# Substitutions in an antibody Fv against a Methylocystaceae DNA-binding protein

The target, a DNA-binding protein from a Methylocystaceae bacterium: MYESKNKYASQKEKLFTLSERLEHGMLKPQEVWSLAGKAKTTFYEDVKAGKVVLRKIGLRSSGVYGPDAKRYIESCLSFVGD

The starting Fv, numbered sequentially along each chain: VH: EVKLHQSGAELVNPGASVKISCKAPGYTFTKHAMEWVKQRPGHGLEWIGEIDPGDGVTNYNEKFKDKATFTADTSSNTAYMQLSSLTSDDSAVYYCAKGVQIYWGQGTTVTVSS VL: DIELTQSPSSMYASLGERVTITCKASQDIDDFLNWFQQKPGKSPKTLIYHADLLGDGVPSRFSGSGSGQDYSLIISSLEFEDMGIYYCLQSYSITTTFGGGTKLELK

A model of the two together, with the target as the first chain:
Amino acid sequence: MYESKNKYASQKEKLFTLSERLEHGMLKPQEVWSLAGKAKTTFYEDVKAGKVVLRKIGLRSSGVYGPDAKRYIESCLSFVGD
Amino acid sequence: EVKLHQSGAELVNPGASVKISCKAPGYTFTKHAMEWVKQRPGHGLEWIGEIDPGDGVTNYNEKFKDKATFTADTSSNTAYMQLSSLTSDDSAVYYCAKGVQIYWGQGTTVTVSS
Amino acid sequence: DIELTQSPSSMYASLGERVTITCKASQDIDDFLNWFQQKPGKSPKTLIYHADLLGDGVPSRFSGSGSGQDYSLIISSLEFEDMGIYYCLQSYSITTTFGGGTKLELK
């Protein structure tokens, strides 16, 4: 008989699905660059340029606000020219 | 090029206030948090807090929330920190720093005399 | 607050020597770890950010490694200009905290 008692995982998993987090939640930097098809170095160059903003919201110190992440990801995947 | 330029050294009386400026040309000021740090010999480095110039949101180290007040002027790309009710414990070098990659200002020495 | 413990607190090294400085966090900080250098009378200069990314204009002899709670700064071949104090900092939590520093002196 298996039973999970990981309250921290449970509270962490009260976080919305990826789709919901993109609409009104937070994403980790690694989630954003992976979804955007970018290397870590390229992502952090984009942060330096202001193309994507890291924020401290809620309990986490650094992440990307979901709607900002969605715009960034979409711009990276549908980029046409410069 | 990112170059943070802070206002000059301050010599002040106990109980007074000072306002340190940090000019931040060379990047999009509203897209990066501005950090404030205190350095004293024997006390290491202490994070005072930060401001997001884009929306004015601040985060203060609990230790400093009754001491420091942050503002930012997006028309001049300048962040400010005001220190109030100064005591000798406030004598230190204060730095501003741009977030993430952390570009540091040159520092502002505050000396509280008695 | 997240504590950062640097080791060693001070050290002597010779020109050309490989130098390793460590920083241990009191909890997992998910690579939100920076290294910076401060020379006497000067402002800090960032060397490494997000555990292993080289800062702008920083010589390639500097590198960072680690994950979770355990991080290292490496100087592959010490140069005279590398003397000074090295610090780690974490930005995982809302309150940024700093290591106690490592003073690096020429032997």

All structures and binding changes were predicted computationally, not measured in the lab.

## VH glutamate 50 to serine and VL aspartate 56 to serine

VH Glu50 formed a salt bridge with target Lys56. VL Asp56 formed one with target Lys48, while lying near the like-charged target Glu45. Binding-wise, the double serine variant was predicted to be severely impaired.

It could not be placed reliably on the target. Lost charge pairing was a plausible cause, though neither substitution could be blamed individually.

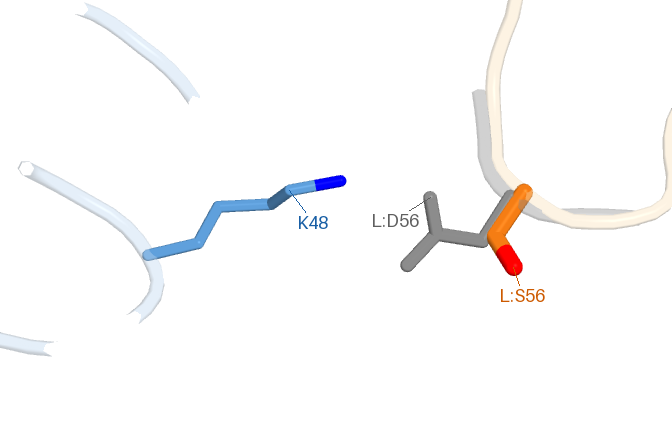
VL aspartate 56 (gray) to serine (orange) beside target Lys48 (blue), with the variant laid onto the earlier pose. In every panel, a dashed line is a polar contact in that particular model; the discussion ignores those that don't recur across predictions.

## VH lysine 31 to glycine

VH Lys31, in CDR-H1, rested against target Gly50 and Val53. Glycine left the binder's predicted hold looser than that of the running best, still the starting design.

No dependable binding geometry emerged. Removing the side chain probably cost packing and may have made the loop more mobile.

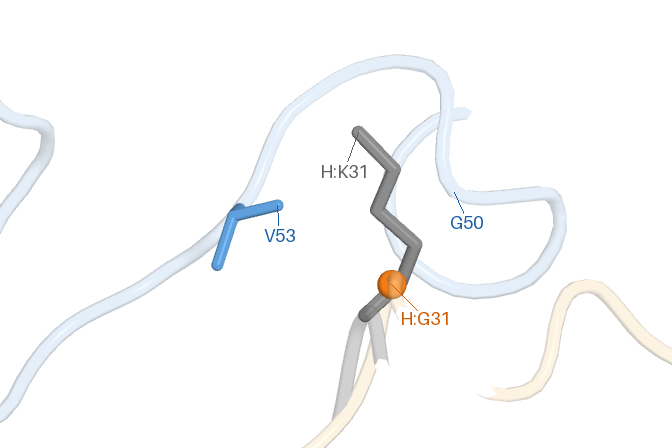
VH lysine 31 to glycine, with target Gly50 and Val53.

## VL phenylalanine 32 to leucine

The ring of VL Phe32, in CDR-L1, lay against target Pro29 and Ser62. In the leucine variant, the modelled interaction was weakened.

Its contacts were uncertain. Leucine is hydrophobic but lacks the flat aromatic face that often suits a proline, so shape may have mattered.

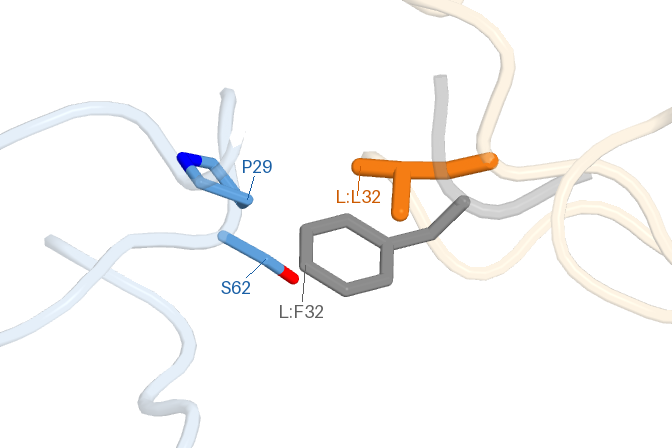
VL phenylalanine 32 to leucine, with target Pro29 and Ser62.

## VL aspartate 30 to phenylalanine and VL histidine 50 to tryptophan

VL Asp30 only grazed target Lys28, whereas VL His50 packed against and hydrogen-bonded to target Lys40 and Tyr44. Predicted binding of this candidate was greatly impaired.

The model found no convincing placement. Tryptophan may have been too bulky for the histidine site, but the effect of VL Phe30 could not be separated out.

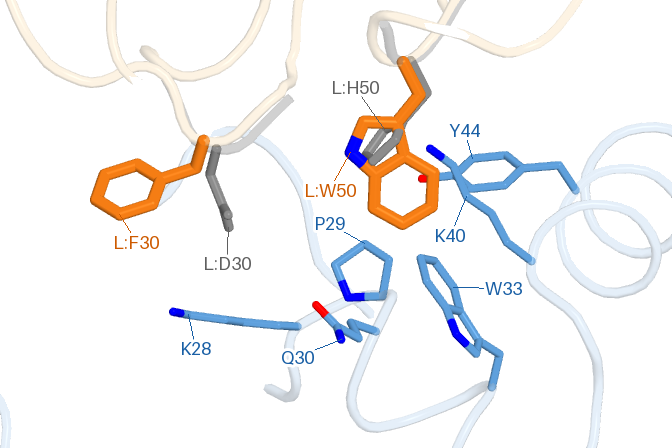
VL histidine 50 to tryptophan and aspartate 30 to phenylalanine, laid onto the earlier pose near target Lys28, Lys40 and Tyr44.

## VL histidine 50 to phenylalanine

This candidate changed only VL His50, the CDR-L2 partner of target Lys40 and Tyr44. Phenylalanine left the computed hold looser, and the starting design remained the running best.

The complex was too uncertain to inspect. Phenylalanine keeps a ring but lacks histidine's nitrogens, which suggested that this site valued hydrogen bonding from a compact side chain.

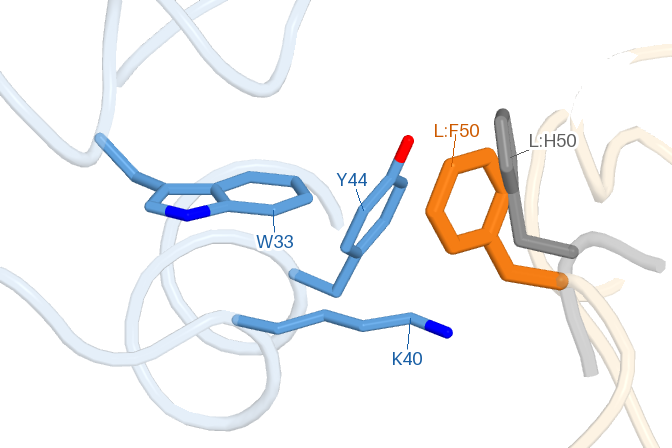
VL histidine 50 to phenylalanine, with target Trp33, Lys40 and Tyr44.

## VH aspartate 52 to tyrosine

VH Asp52, in CDR-H2, made a salt bridge with target Arg55. In the tyrosine variant, the predicted interaction was strengthened, and this candidate became the running best.

VH Tyr52 lay against target Arg55 and hydrogen-bonded to the backbone of target Lys56. Elsewhere, VL Leu53 gained contact with target Thr41, and VH Glu50 lost its salt bridge. An aromatic ring offers arginine a broad packing surface, which, with the hydrogen bond, probably outweighed the lost charge pairing.

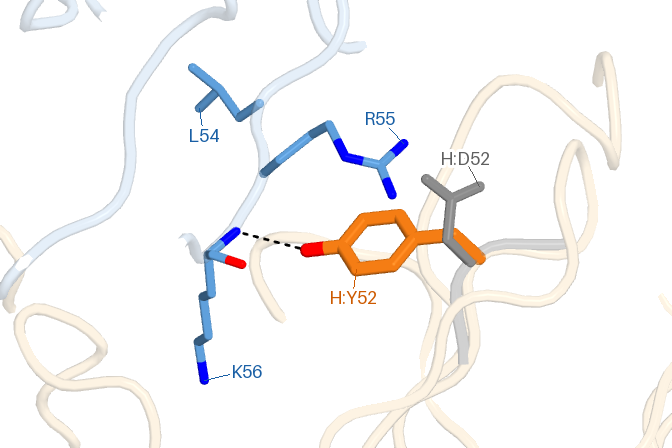
VH aspartate 52 to tyrosine near target Leu54, Arg55 and Lys56, with the old binder laid onto the new pose.

## VH histidine 32 to asparagine

VH His32, in CDR-H1, leaned on target Lys48 and hydrogen-bonded to its backbone. Binding-wise, the asparagine variant was predicted to be essentially unchanged, and it was not adopted.

VH Asn32 only brushed target Val47 and Lys48, suggesting that the histidine's contacts had brought little net benefit.

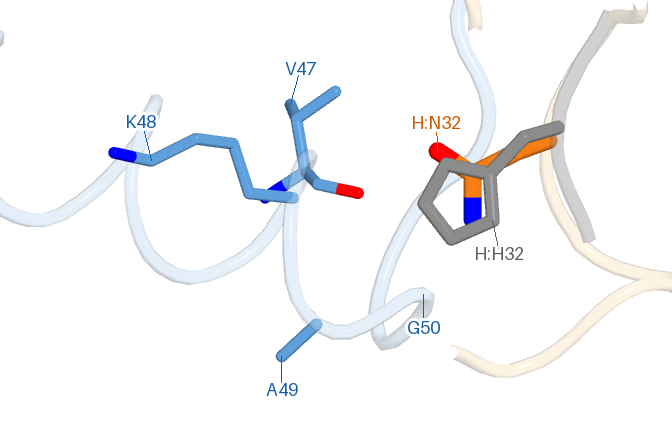
VH histidine 32 to asparagine, with target Val47 and Lys48.

## VH histidine 32 to arginine

The same VH His32, still engaging target Lys48, next became arginine. This left the modelled hold looser than in the running best.

VH Arg32 kept both the packing and the backbone hydrogen bond, so the contacts did not explain the decline. A positive charge beside a lysine may have been unfavorable.

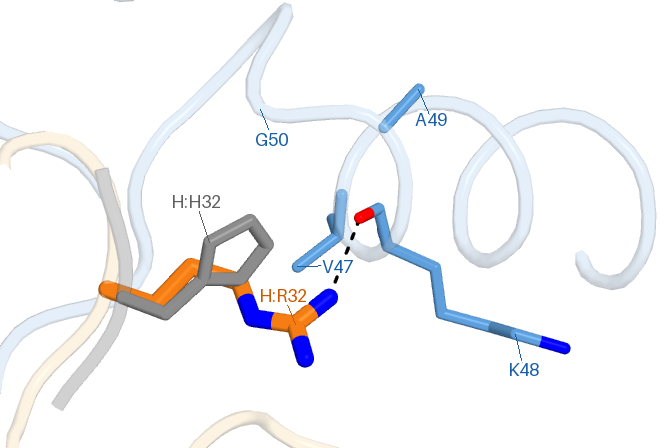
VH histidine 32 to arginine, with target Val47 through Gly50.

## VL phenylalanine 32 to asparagine

Here a small amide replaced the VL Phe32 ring that met target Pro29 and Ser62. In this variant, the computed interaction was weakened, and phenylalanine stayed.

VL Asn32 scarcely reached target Ser61 and Ser62, although VH Glu50 regained its salt bridge with target Lys56. As with leucine, losing the ring's fit against the proline was the likely cost.

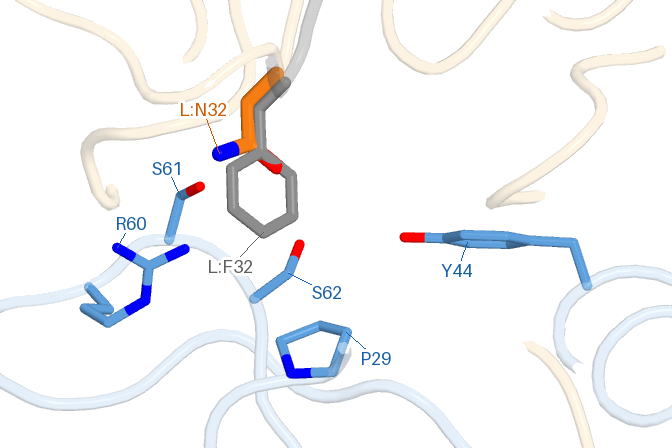
VL phenylalanine 32 to asparagine, with target Pro29, Ser61 and Ser62.

## VL phenylalanine 32 to histidine and VL serine 91 to tryptophan

VL Phe32 covered target Pro29 and Ser62, while VL Ser91, in CDR-L3, made only glancing contact with target Lys56 and Ser62. Binding of the double variant was predicted to be impaired, and both substitutions were dropped.

VL Trp91 reached target Leu54, but VL His32 merely skimmed target Tyr44 and Ser62. Target Lys40 lost its hydrogen bonds to VL His50 and switched its salt bridge from VL Asp52 to VL Asp31, and the VH Glu50 bridge returned. The new contacts apparently failed to offset the losses, for which either substitution could have been responsible.

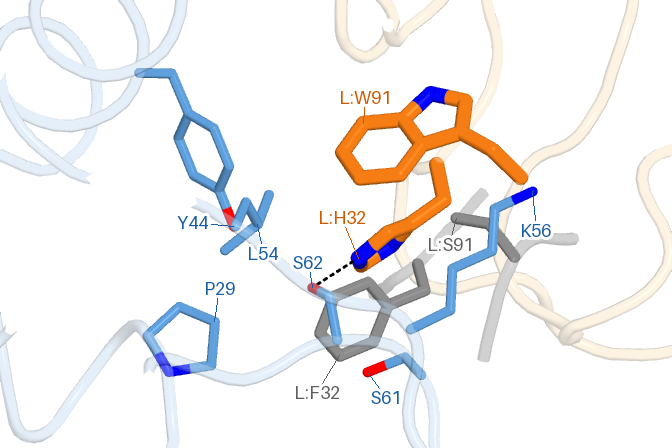
VL serine 91 to tryptophan and phenylalanine 32 to histidine, with target Pro29, Tyr44, Leu54 and Ser62.

## VH valine 100 to glutamine and VL isoleucine 94 to glycine

VH Val100, in CDR-H3, sat against target Leu54. VL Ile94 touched target Gly58 and hydrogen-bonded through its backbone to target Lys56. Together, the substitutions left the predicted hold tighter, and both entered the running best.

VH Gln100 still met target Leu54. VL Gly94 kept the bond to target Lys56 and added a backbone-to-backbone hydrogen bond with target Leu59. VH Trp47 now packed against that leucine, and VH Asn59 bonded to the backbone of target Lys56 and Gly58, while VH Glu50 lost its packing. Glycine may have let the target loop settle closer, though neither substitution was tested alone.

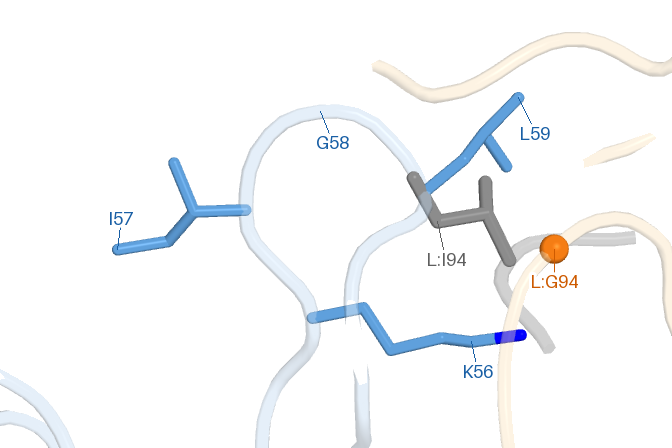
VL isoleucine 94 to glycine, with target Lys56 through Leu59.

## VH histidine 32 to asparagine and VL serine 93 to glycine

VH His32 still packed against target Lys48 and bonded to its backbone, and VL Ser93 rested on target Ser61. In this variant, the modelled interaction was strengthened, and both substitutions were carried forward.

VH Asn32 hydrogen-bonded to the backbone of target Val47, and the VL Gly93 backbone bonded to target Lys56. VH Trp47 shifted from target Leu59 to Lys56, VH Tyr52 bonded to the target Leu54 backbone, and VL Asp31 paired with target Lys40. VH Lys31 and Asn59 gave up some contact.

Asparagine alone had been neutral, which pointed toward glycine. That comparison used an earlier running best, however, so a joint effect remained possible.

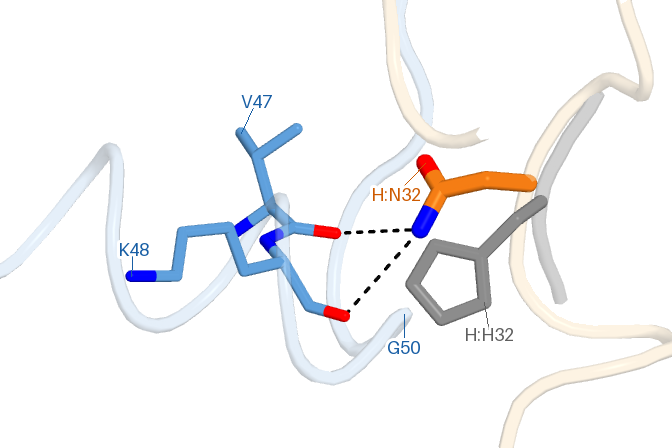
VH histidine 32 to asparagine near target Val47, Lys48 and Gly50, with the old binder laid onto the new pose.

## VL phenylalanine 32 to tyrosine and VL glycine 94 to alanine

VL Phe32 now contacted target Pro29, Leu54 and Ser62, and VL Gly94 bonded backbone to backbone with target Leu59. Binding-wise, this candidate was predicted to be sharply impaired, and it was set aside.

VL Tyr32 lay against target Ser61 and Ser62, bonding to the latter's backbone, but no longer covered the proline or leucine. VL Ala94 lost the bond to target Leu59. Either the added hydroxyl or the added methyl may have disturbed a close fit.

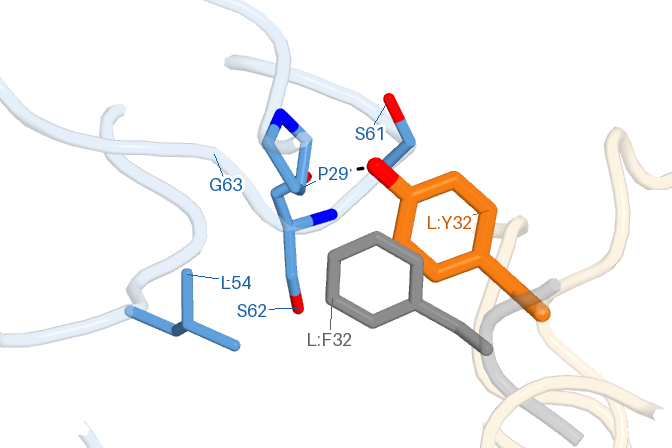
VL phenylalanine 32 to tyrosine, with target Pro29, Leu54, Ser61 and Ser62.

## VH glutamate 50 to lysine and VL threonine 96 to arginine

VH Glu50 by now only grazed target Lys56, while VL Thr96 hydrogen-bonded to it. The substitutions left the expected hold far looser than in the running best.

No trustworthy arrangement was found. Placing positive charges around target Lys56 probably caused repulsion, though each substitution's share was unknown.

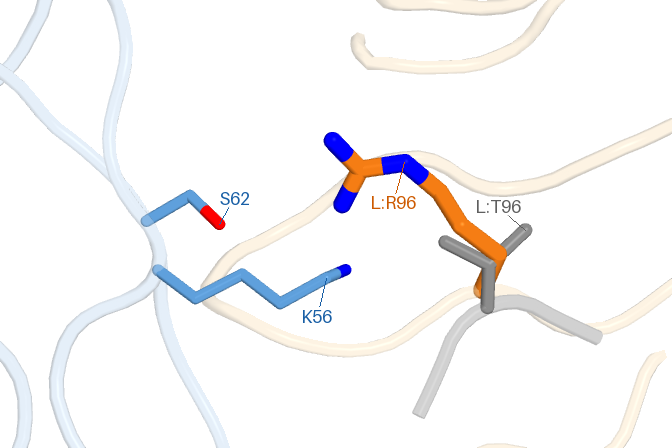
VL threonine 96 to arginine, laid onto the earlier pose near target Lys56 and Ser62.

## VL glycine 93 to glutamate

VL Gly93 hydrogen-bonded through its backbone to target Lys56. In the glutamate variant, the predicted interaction was greatly weakened, so glycine stayed.

VL Glu93 instead packed against and bonded to target Ser61. Across the interface, VH Trp47 lost contact with target Lys56, VH Tyr52 with target Val53, and VH Asn32 with target Val47, while some earlier contacts returned. A side chain here seemed to change how the whole target was seated.

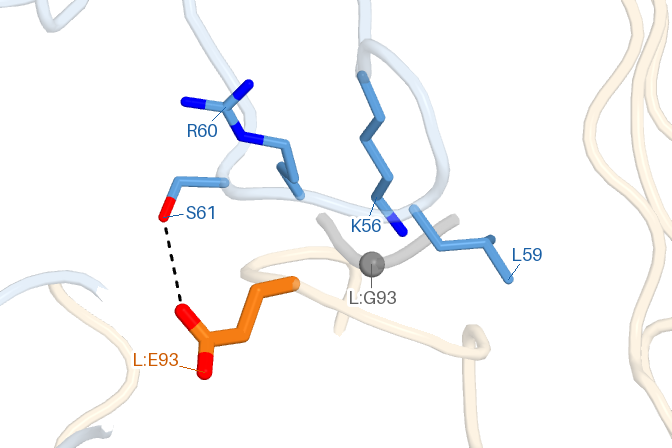
VL glycine 93 to glutamate, with target Lys56, Leu59, Arg60 and Ser61.

## The resulting design

The overall best carried VH Asn32, Tyr52 and Gln100 with VL Gly93 and Gly94. It was predicted to bind far better than the starting design, with moderate confidence in the modelled interface.

Its sequence: VH: EVKLHQSGAELVNPGASVKISCKAPGYTFTKNAMEWVKQRPGHGLEWIGEIYPGDGVTNYNEKFKDKATFTADTSSNTAYMQLSSLTSDDSAVYYCAKGQQIYWGQGTTVTVSS VL: DIELTQSPSSMYASLGERVTITCKASQDIDDFLNWFQQKPGKSPKTLIYHADLLGDGVPSRFSGSGSGQDYSLIISSLEFEDMGIYYCLQSYGGTTTFGGGTKLELK

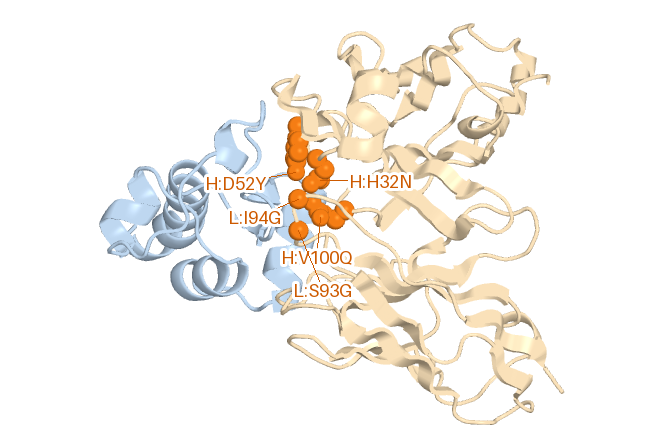
The whole final complex, with the target pale blue, the binder pale orange and side chains that differ from the start as orange spheres.

## What the target wanted from a binder

The predictions favored specific rings at the main packing sites: tyrosine at VH 52 against target Val53 and Arg55, phenylalanine at VL 32 against target Pro29 and Leu54, and hydrogen-bonding histidine at VL 50 beside target Lys40 and Tyr44. They also favored glycines at VL 93 and 94, whose backbones met target Lys56 and Leu59, and keeping VH Lys31 against target Gly50. Asparagine at VH 32 and glutamine at VH 100 fitted, without a separately shown benefit.

Aspartates complemented the target's basic residues in the preferred model: VH Asp55 paired with target Arg55, VL Asp31 and Asp52 with target Lys40, and VL Asp56 with target Lys48.

The predictions disfavored arginine at VH 32, glutamate at VL 93, and every tested replacement of VL Phe32 or His50. On the evidence of paired substitutions only, they also argued against alanine at VL 94, removing the acids at VH 50 and VL 56 together, and surrounding target Lys56 with positive charge.